Researcher: The target is a DUF3558 domain-containing protein from Pseudonocardia, possibly just one domain of it.

Target sequence: MTTSPRIAAAIGAAALLALLGTGCQRPVDPAAGTASSPASAAQEAGSTEPLDACALLPAGQVEELIGPHDGGTPSSAPNSNGGGCVWENPDNYYSVSIDCGQTGTAVNGLPEWEPALGPERPLPDEMREFGANSGSVQFVADTRDCLTQVVRSSSGGDLDAAVVLARQIRDDLG

Starting minibinder sequence: MIDFQPLFQNMLVFYRLYRRGDSTLFEKQVERLYRFLVKNGYPEIAEKVKELAYTDFKKAEELLEEVEQ

Co-folded model of the target and the binder:
Amino acid sequence: MTTSPRIAAAIGAAALLALLGTGCQRPVDPAAGTASSPASAAQEAGSTEPLDACALLPAGQVEELIGPHDGGTPSSAPNSNGGGCVWENPDNYYSVSIDCGQTGTAVNGLPEWEPALGPERPLPDEMREFGANSGSVQFVADTRDCLTQVVRSSSGGDLDAAVVLARQIRDDLG
Amino acid sequence: MIDFQPLFQNMLVFYRLYRRGDSTLFEKQVERLYRFLVKNGYPEIAEKVKELAYTDFKKAEELLEEVEQ
Repeated sequence: MTTSPRIAAAIGAAALLALLGTGCQRPVDPAAGTASSPASAAQEAGSTEPLDACALLPAGQVEELIGPHDGGTPSSAPNSNGGGCVWENPDNYYSVSIDCGQTGTAVNGLPEWEPALGPERPLPDEMREFGANSGSVQFVADTRDCLTQVVRSSSGGDLDAAVVLARQIRDDLG
Repeated sequence: MIDFQPLFQNMLVFYRLYRRGDSTLFEKQVERLYRFLVKNGYPEIAEKVKELAYTDFKKAEELLEEVEQ
């Protein structure tokens, strides 16, 4: 057994970037006049209002994981009800991260695994590691494709902590 | 001296989000890492890492490991 698990290093990065740049950004124009159910676009009142992911975890819970932190920095994309948050301890760069896609990004469960990221690593409760030793968990909450990550050591992420957060977030959103 | 690894470890997650069209976290983290490397005396490596983070993520990781040692 001489092989260390460097396999998380990766893979296929060039193909990933080139394909991403062009697009499939146009799902048939909204102006196409399709008689699809209007509920699909405005199913919830805040369908374009970003998820406030920084509200999903109490500041004290984050402090227990990574120590004193910056209170969380939100992120979102235009015209999207997805959202994320990153809390960081500025002294050592330990962090907790959440990112959840829009509602509807995971109506049929976790998205198809990308083999370029290495072997798929399923977890209980319909969760999946995202990258070996990264301390990140992919899961579905409120039809959103979500990730959460806990980094609190210099030797790798804390997957057990990330799973606890993922369950909590899923319960809160659902 | 501050350990680069925690800064870099969350970039894989942010890189995946970037590929899905949510570029905010990844772009911010790449810029922070660039500034950190310049501030600590590695401006040529900072330029390479900034480019490689978007084109060859594994190679960006390898460069950061060299700086840490």

Modeller: All structures and outcomes here are computed predictions, with no assay behind them.

Researcher: What does V13I/Y54F do to the starting binder?

Modeller: Predicted binding is about the same, so neither edit is kept. In the binder's first helix, V13 rests against target F130, L147 and Q149. With the larger isoleucine and a shifted pose, it trades target F130 for S97 and D99, apparently an even exchange. Position 54, in the third helix, makes no lasting target contact with either ring.

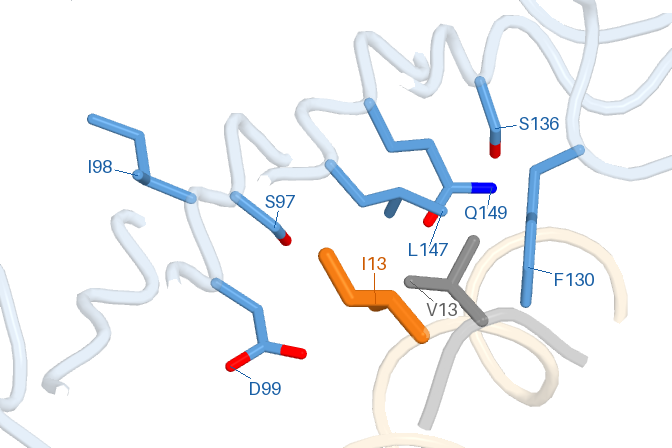
V13I near target S97, D99, F130, L147 and Q149, with the old side chain gray, the new one orange and target residues blue. These views use one predicted model apiece and draw its polar contacts as dashes; the text follows the consensus of the predictions, so the two can differ.

Researcher: What about Q9I, also in the first helix?

Modeller: It is predicted to bind better and becomes the best design so far. Glutamine touches target V151 and hydrogen-bonds through its backbone to target Q149. Isoleucine keeps both and, as the pose shifts, adds packing against target loop residues S134 and G156. A branched, nonpolar side chain probably fills this spot more snugly than a flexible amide.

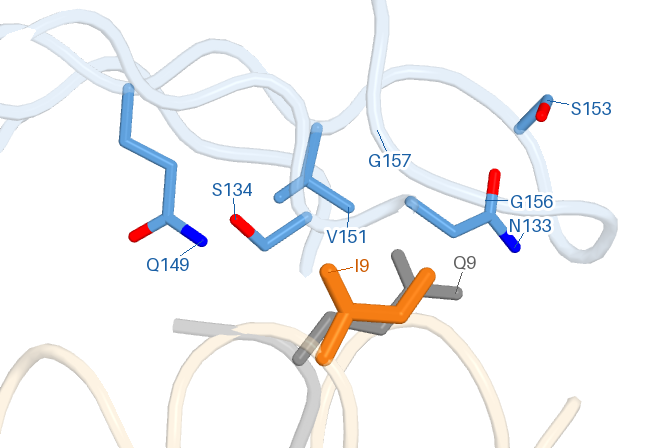
Q9I with target S134, Q149, V151 and G156.

Researcher: And N10R/R20H on top of that?

Modeller: Predicted binding is weaker, and the pair is dropped. Binder N10 loses its hydrogen bond to target S95, as arginine reaches instead to target E88 and the backbone of Y93. At binder position 20, a salt bridge to target D145 gives way to a hydrogen bond with D99. The pose moves, and the new bonds seem not to repay the old, though either edit could be responsible.

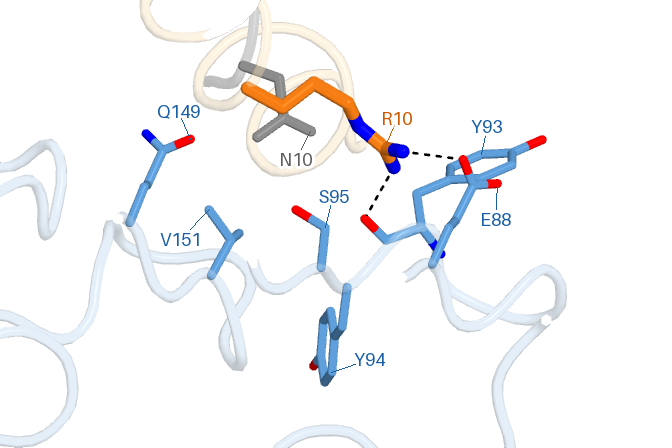
N10R with target E88, Y93 and S95.

Researcher: How does K28V/Q29H fare, in the second helix?

Modeller: This design is predicted to bind far better and is now the best so far. Binder K28 gives up a salt bridge to target D70 and a hydrogen bond to T73, while valine packs against target T73 and V86. Q29 has no stable contact, but histidine lies against target V86 and hydrogen-bonds to S97. The pose adjusts, moving binder F14 from target V86 to D99 and L147. Covering V86 with compact side chains plausibly helps, but the two edits share the credit.

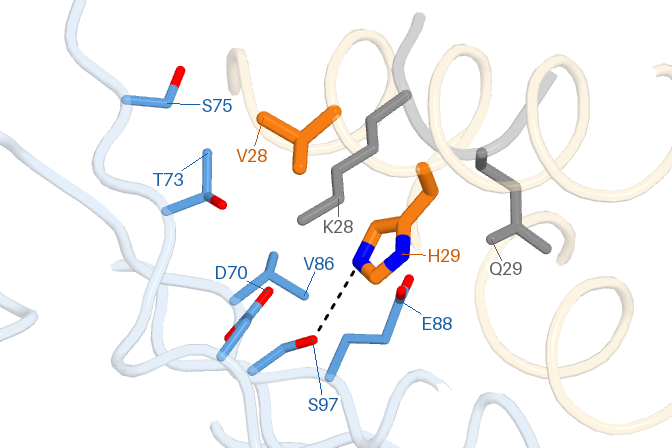
K28V/Q29H with target D70, T73, V86 and S97.

Researcher: What happens with N10H?

Modeller: Predicted binding becomes far weaker, so asparagine stays. In the best design so far, it hydrogen-bonds to target S95 and Q149. Histidine makes neither bond and lies against target S134, while the binder shifts and its N-terminal end loses contact with target S154 and Y94. The ring probably cannot fit where the small amide does.

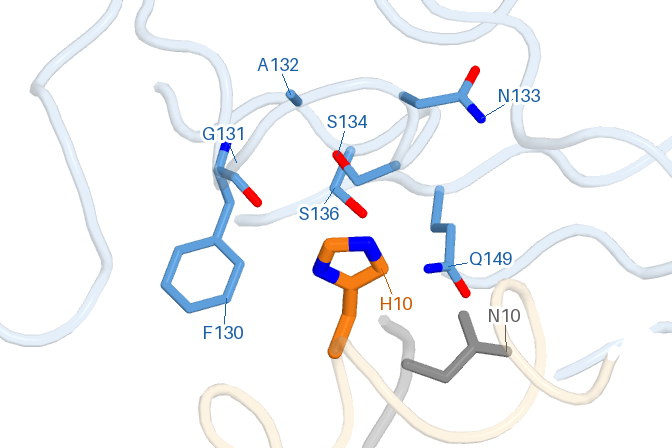
N10H with target S134 and Q149, the old binder laid onto the new pose.

Researcher: Suppose the second helix gets L25N/R35Y.

Modeller: That is predicted to bind far worse and is discarded. Binder L25 packs against target G84, C85, V86 and D99, and R35 forms a salt bridge with target E88. The edited binder has no reliable placement, so its contacts cannot be described. Losing the nonpolar packing, the charge pair or both could explain the result.

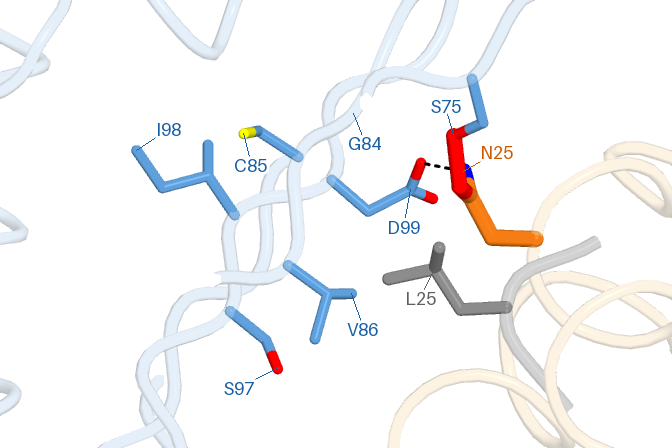
L25N with target G84, C85, V86 and D99.

Researcher: What does N10D do?

Modeller: It too is predicted to bind far worse and is not kept. Aspartate holds the hydrogen bond to target S95 but loses Q149, and binder T24 lets go of target S75 and A77. Aspartate is about the size of asparagine, but it is charged and its side chain cannot donate a hydrogen bond. That suggests the site needs the neutral amide as well as the fit.

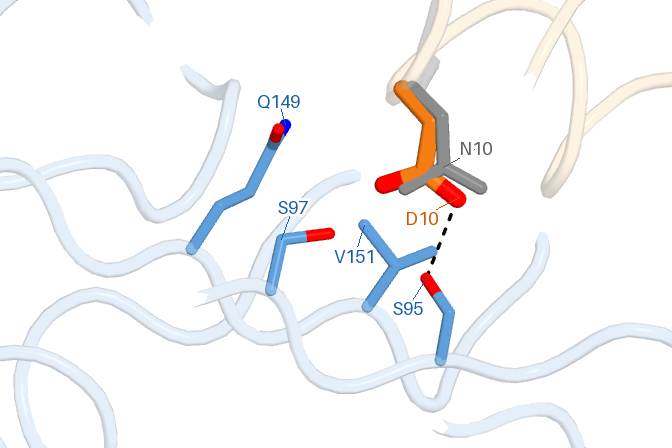
N10D with target S95 and Q149, the old binder laid onto the new pose.

Researcher: How about R20L/R35F?

Modeller: Predicted binding is much weaker, so both arginines remain. Binder R20 only grazes the target here, near E114 and D145, and leucine packs against target F130 instead. At position 35, phenylalanine loses the salt bridge to target E88 and finds no steady partner. The pose shifts, pulling binder F14 off target D99 and L147. Both designs that replace R35 fare badly, which hints that its charge matters, though neither isolates it.

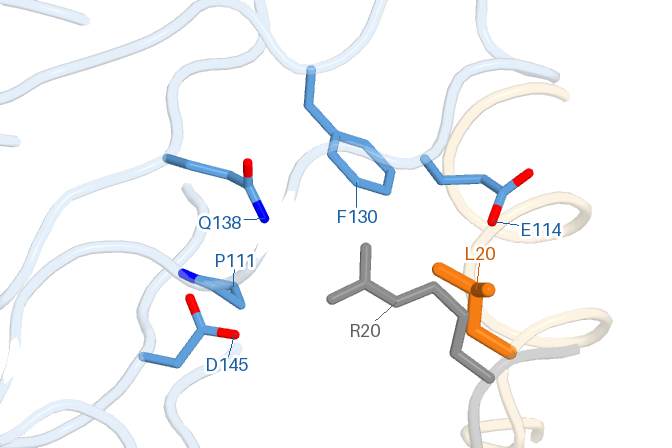
R20L with target E114, F130 and D145.

Researcher: And R16K, in the first helix?

Modeller: Predicted binding is essentially unchanged, and the edit is not carried forward. Lysine packs against target L117 and F130 just as arginine does. These nonpolar partners probably use the hydrocarbon stem that both side chains offer.

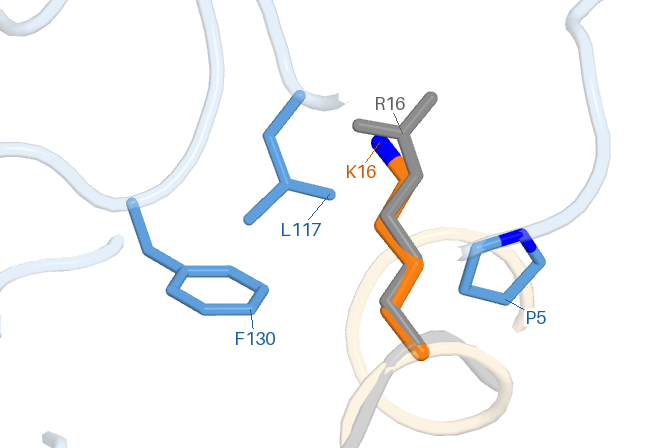
R16K with target L117 and F130.

Researcher: What comes of L25R/F36Y?

Modeller: The pair is predicted to bind far worse and is set aside. Arginine at 25 touches target S75 and V86 but loses leucine's packing on G84, C85 and D99. Position 36, further along the second helix, meets target Y93 with either ring. As the pose shifts, binder V13 and F14 lose some packing too. A long, charged side chain may suit leucine's site poorly, but the tyrosine could also contribute.

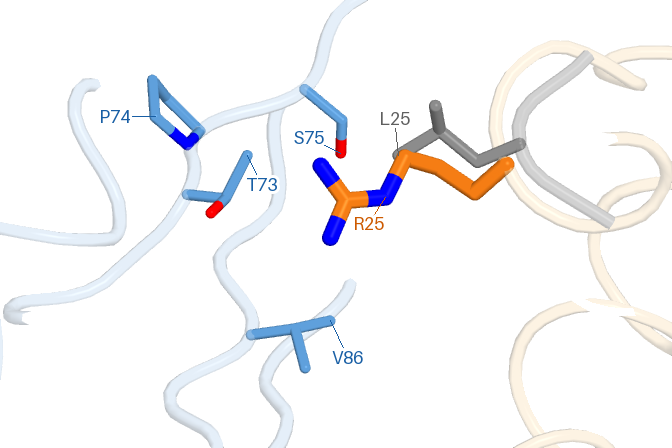
L25R with target S75 and V86, the old binder laid onto the new pose.

Researcher: What about F36L alone?

Modeller: Far weaker binding is predicted, so phenylalanine stays. Leucine still touches target Y93, but the binder shifts, and its D3, Q5 and P6 lose contacts with target S154 and Y94. New contacts along the first helix do not appear to compensate. A broad aromatic face against Y93 may help position this end of the binder.

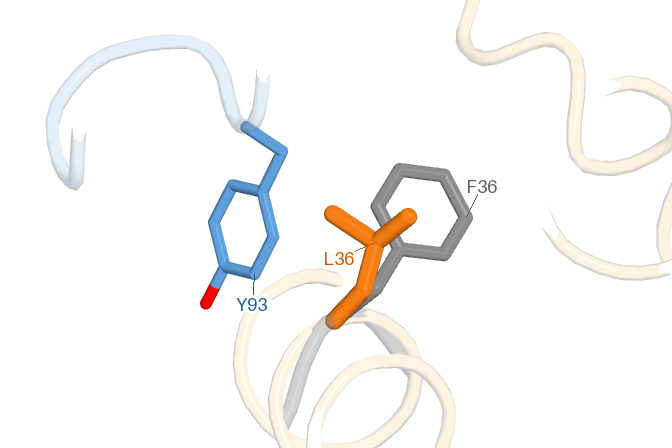
F36L with target Y93, the old binder laid onto the new pose.

Researcher: And F36Y/K39F?

Modeller: This design is predicted to bind much worse and is also dropped. Tyrosine keeps the contact with target Y93. Binder K39 only brushes target P90 and Y93, whereas phenylalanine packs against D91, N92 and Y93, but in a different binding pose. Extra local packing need not improve the whole interface. F36Y appears in two unfavorable pairs, making it suspect without isolating its effect.

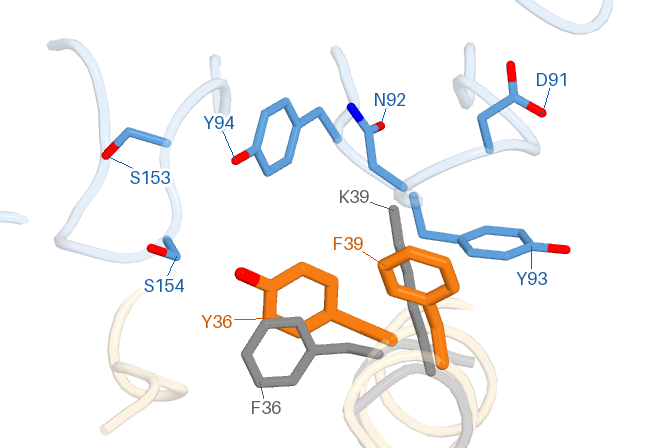
F36Y/K39F with target D91, N92 and Y93, the old binder laid onto the new pose.

Researcher: What does I2E/R16Q do?

Modeller: Predicted binding is stronger, making this the best design so far. In the binder's N-terminal loop, I2 has no persistent contact, while glutamate hydrogen-bonds to target Y93. Binder K39 gains a hydrogen bond to that tyrosine too. Glutamine at 16 keeps the packing on target L117 and F130, so that contact needs no positive charge. The new bonds are a plausible source of the gain, although removing arginine's charge may also help.

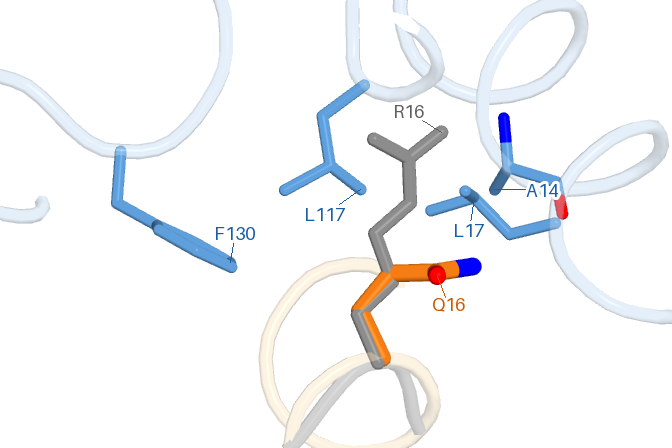
R16Q with target L117 and F130, the old binder laid onto the new pose.

Researcher: How does Y15F/H29F compare with that?

Modeller: It is predicted to bind far worse, and neither edit stays. Position 15, in the first helix, has no steady target contact before or after. Phenylalanine at 29 still covers target V86 but cannot make histidine's hydrogen bond to S97. Binder T24 and K39 also lose hydrogen bonds, to target S75 and Y93. Position 29 is the likelier cause, though Y15F could act through the binder's fold.

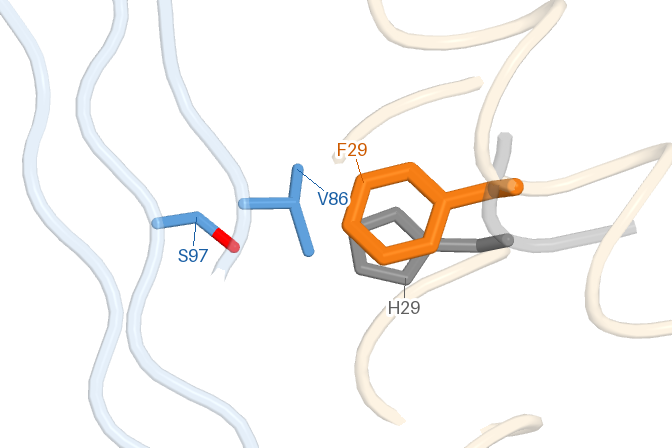
H29F with target V86 and S97.

Researcher: What about V28R?

Modeller: Predicted binding is far weaker, so valine is retained. Arginine touches target T73 but loses V86. The pose shifts, breaking the hydrogen bonds from binder E2 to target Y93 and from binder I9 to target Q149. With lysine here in the earlier, less favored designs, this suggests that a short nonpolar side chain suits the site more than a long positive one.

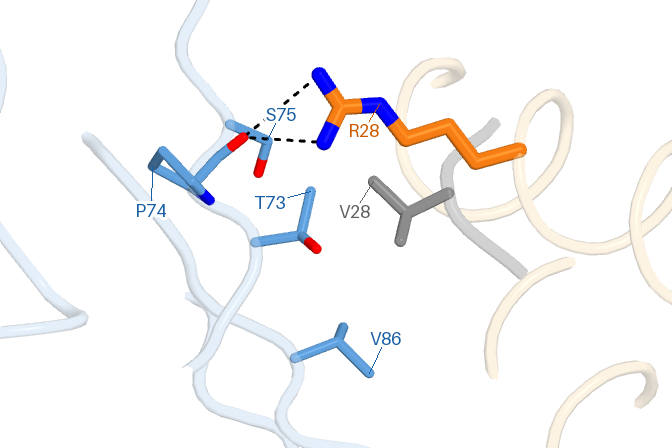
V28R with target T73 and V86.

Researcher: And D22L, in the loop between the first two helices?

Modeller: It is predicted to bind about as well, and the best design so far stands. Aspartate only skims target D99, and leucine skims target D99 and D145. Removing a negative charge near acidic residues might seem helpful, but this position is probably too peripheral to matter much.

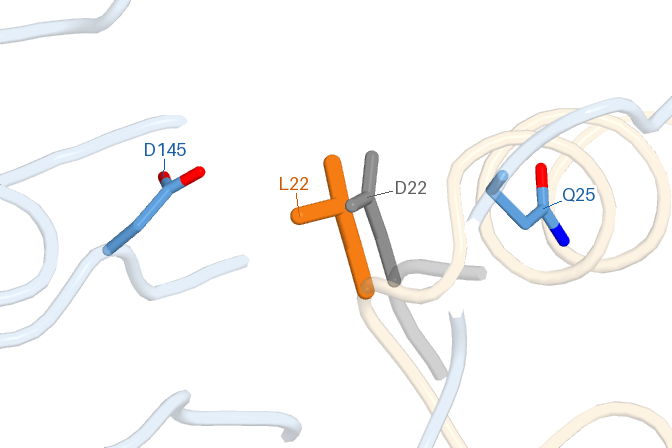
D22L with target Q25 and D145.

Researcher: What happens with Q16F/V28I?

Modeller: Much weaker binding is predicted, and the pair is left out. Phenylalanine adds target E114 and A116 to the packing on L117 and F130, while isoleucine keeps valine's partners, target T73 and V86. Yet the pose shifts, binder L25 leaves target C85, and binder E2 and K39 lose their bonds to target Y93. Extra bulk at either position may push the binder out of place.

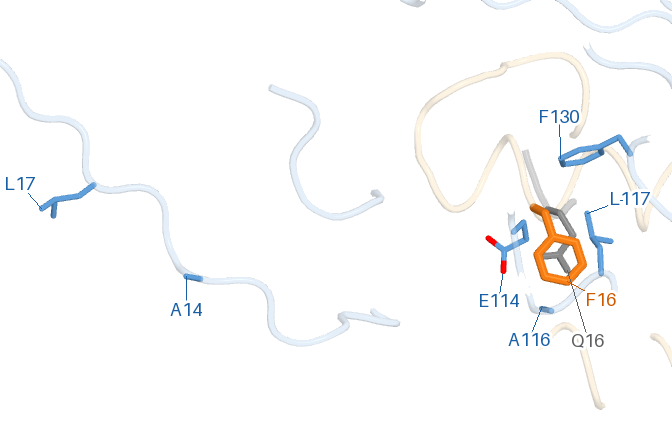
Q16F with target E114, A116, L117 and F130.

Researcher: What does V13I do by itself on this background?

Modeller: It is predicted to bind worse, so valine stays. Isoleucine keeps target F130 and L147 and gains S134, but loses S136 and Q149. Hydrogen bonds from binder E2, I9 and K39 also disappear. The same edit was neutral alongside Y54F in the starting binder, so the interface may now have less room for an extra carbon.

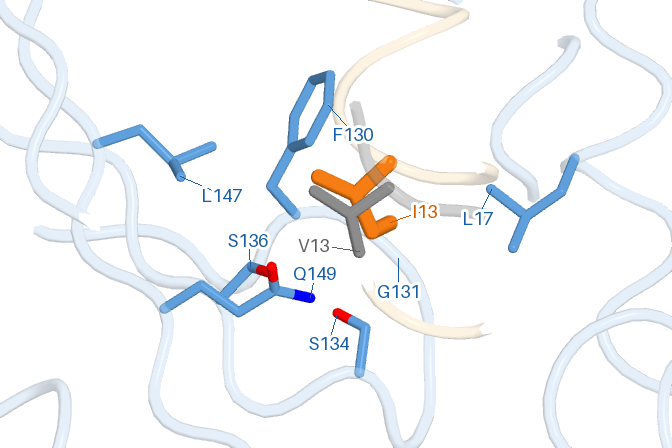
V13I with target F130, S134, S136, L147 and Q149.

Researcher: Which design is best overall?

Modeller: The one carrying I2E/Q9I/R16Q/K28V/Q29H. It is predicted to bind far better than the start, with a confidently modelled interface.

Final sequence: MEDFQPLFINMLVFYQLYRRGDSTLFEVHVERLYRFLVKNGYPEIAEKVKELAYTDFKKAEELLEEVEQ

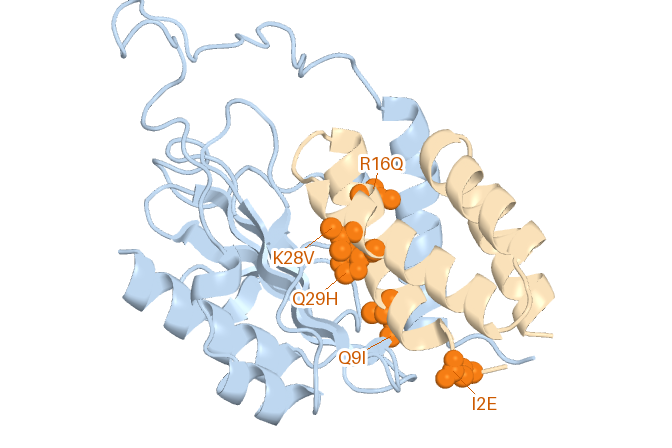
The whole final complex, with the target pale blue, the binder pale orange and side chains that differ from the start as orange spheres.

Researcher: So what does this target want from a binder?

Modeller: The predictions favor two helices lying closely against the target's strands. On the first, they favor nonpolar isoleucine at 9 against target V151, asparagine at 10 bonding to target S95 and Q149, and a small valine at 13 beside target F130 and L147. Binder F14 adds packing on L147. Position 16 accommodates arginine, lysine or glutamine against target L117 and F130.

On the second helix, they favor covering target V86 with leucine at 25, valine at 28 and histidine at 29, which also bonds to target S97. Binder R32 and R35 pair with target E88, while target Y93 takes phenylalanine at 36 and hydrogen bonds from binder E2 and K39. Support for positions 2, 25, 29, 35 and 39 comes from paired edits, and positions 14 and 32 were never varied.

The predictions argue against a ring or charge at 10, arginine at 28, leucine at 36 and extra bulk at 13 once the interface is refined. More tentatively, they disfavor polar residues at 25 and losing the charge at 35. They favor a close fit that preserves the existing hydrogen bonds over larger side chains that gain local contacts but displace the binder.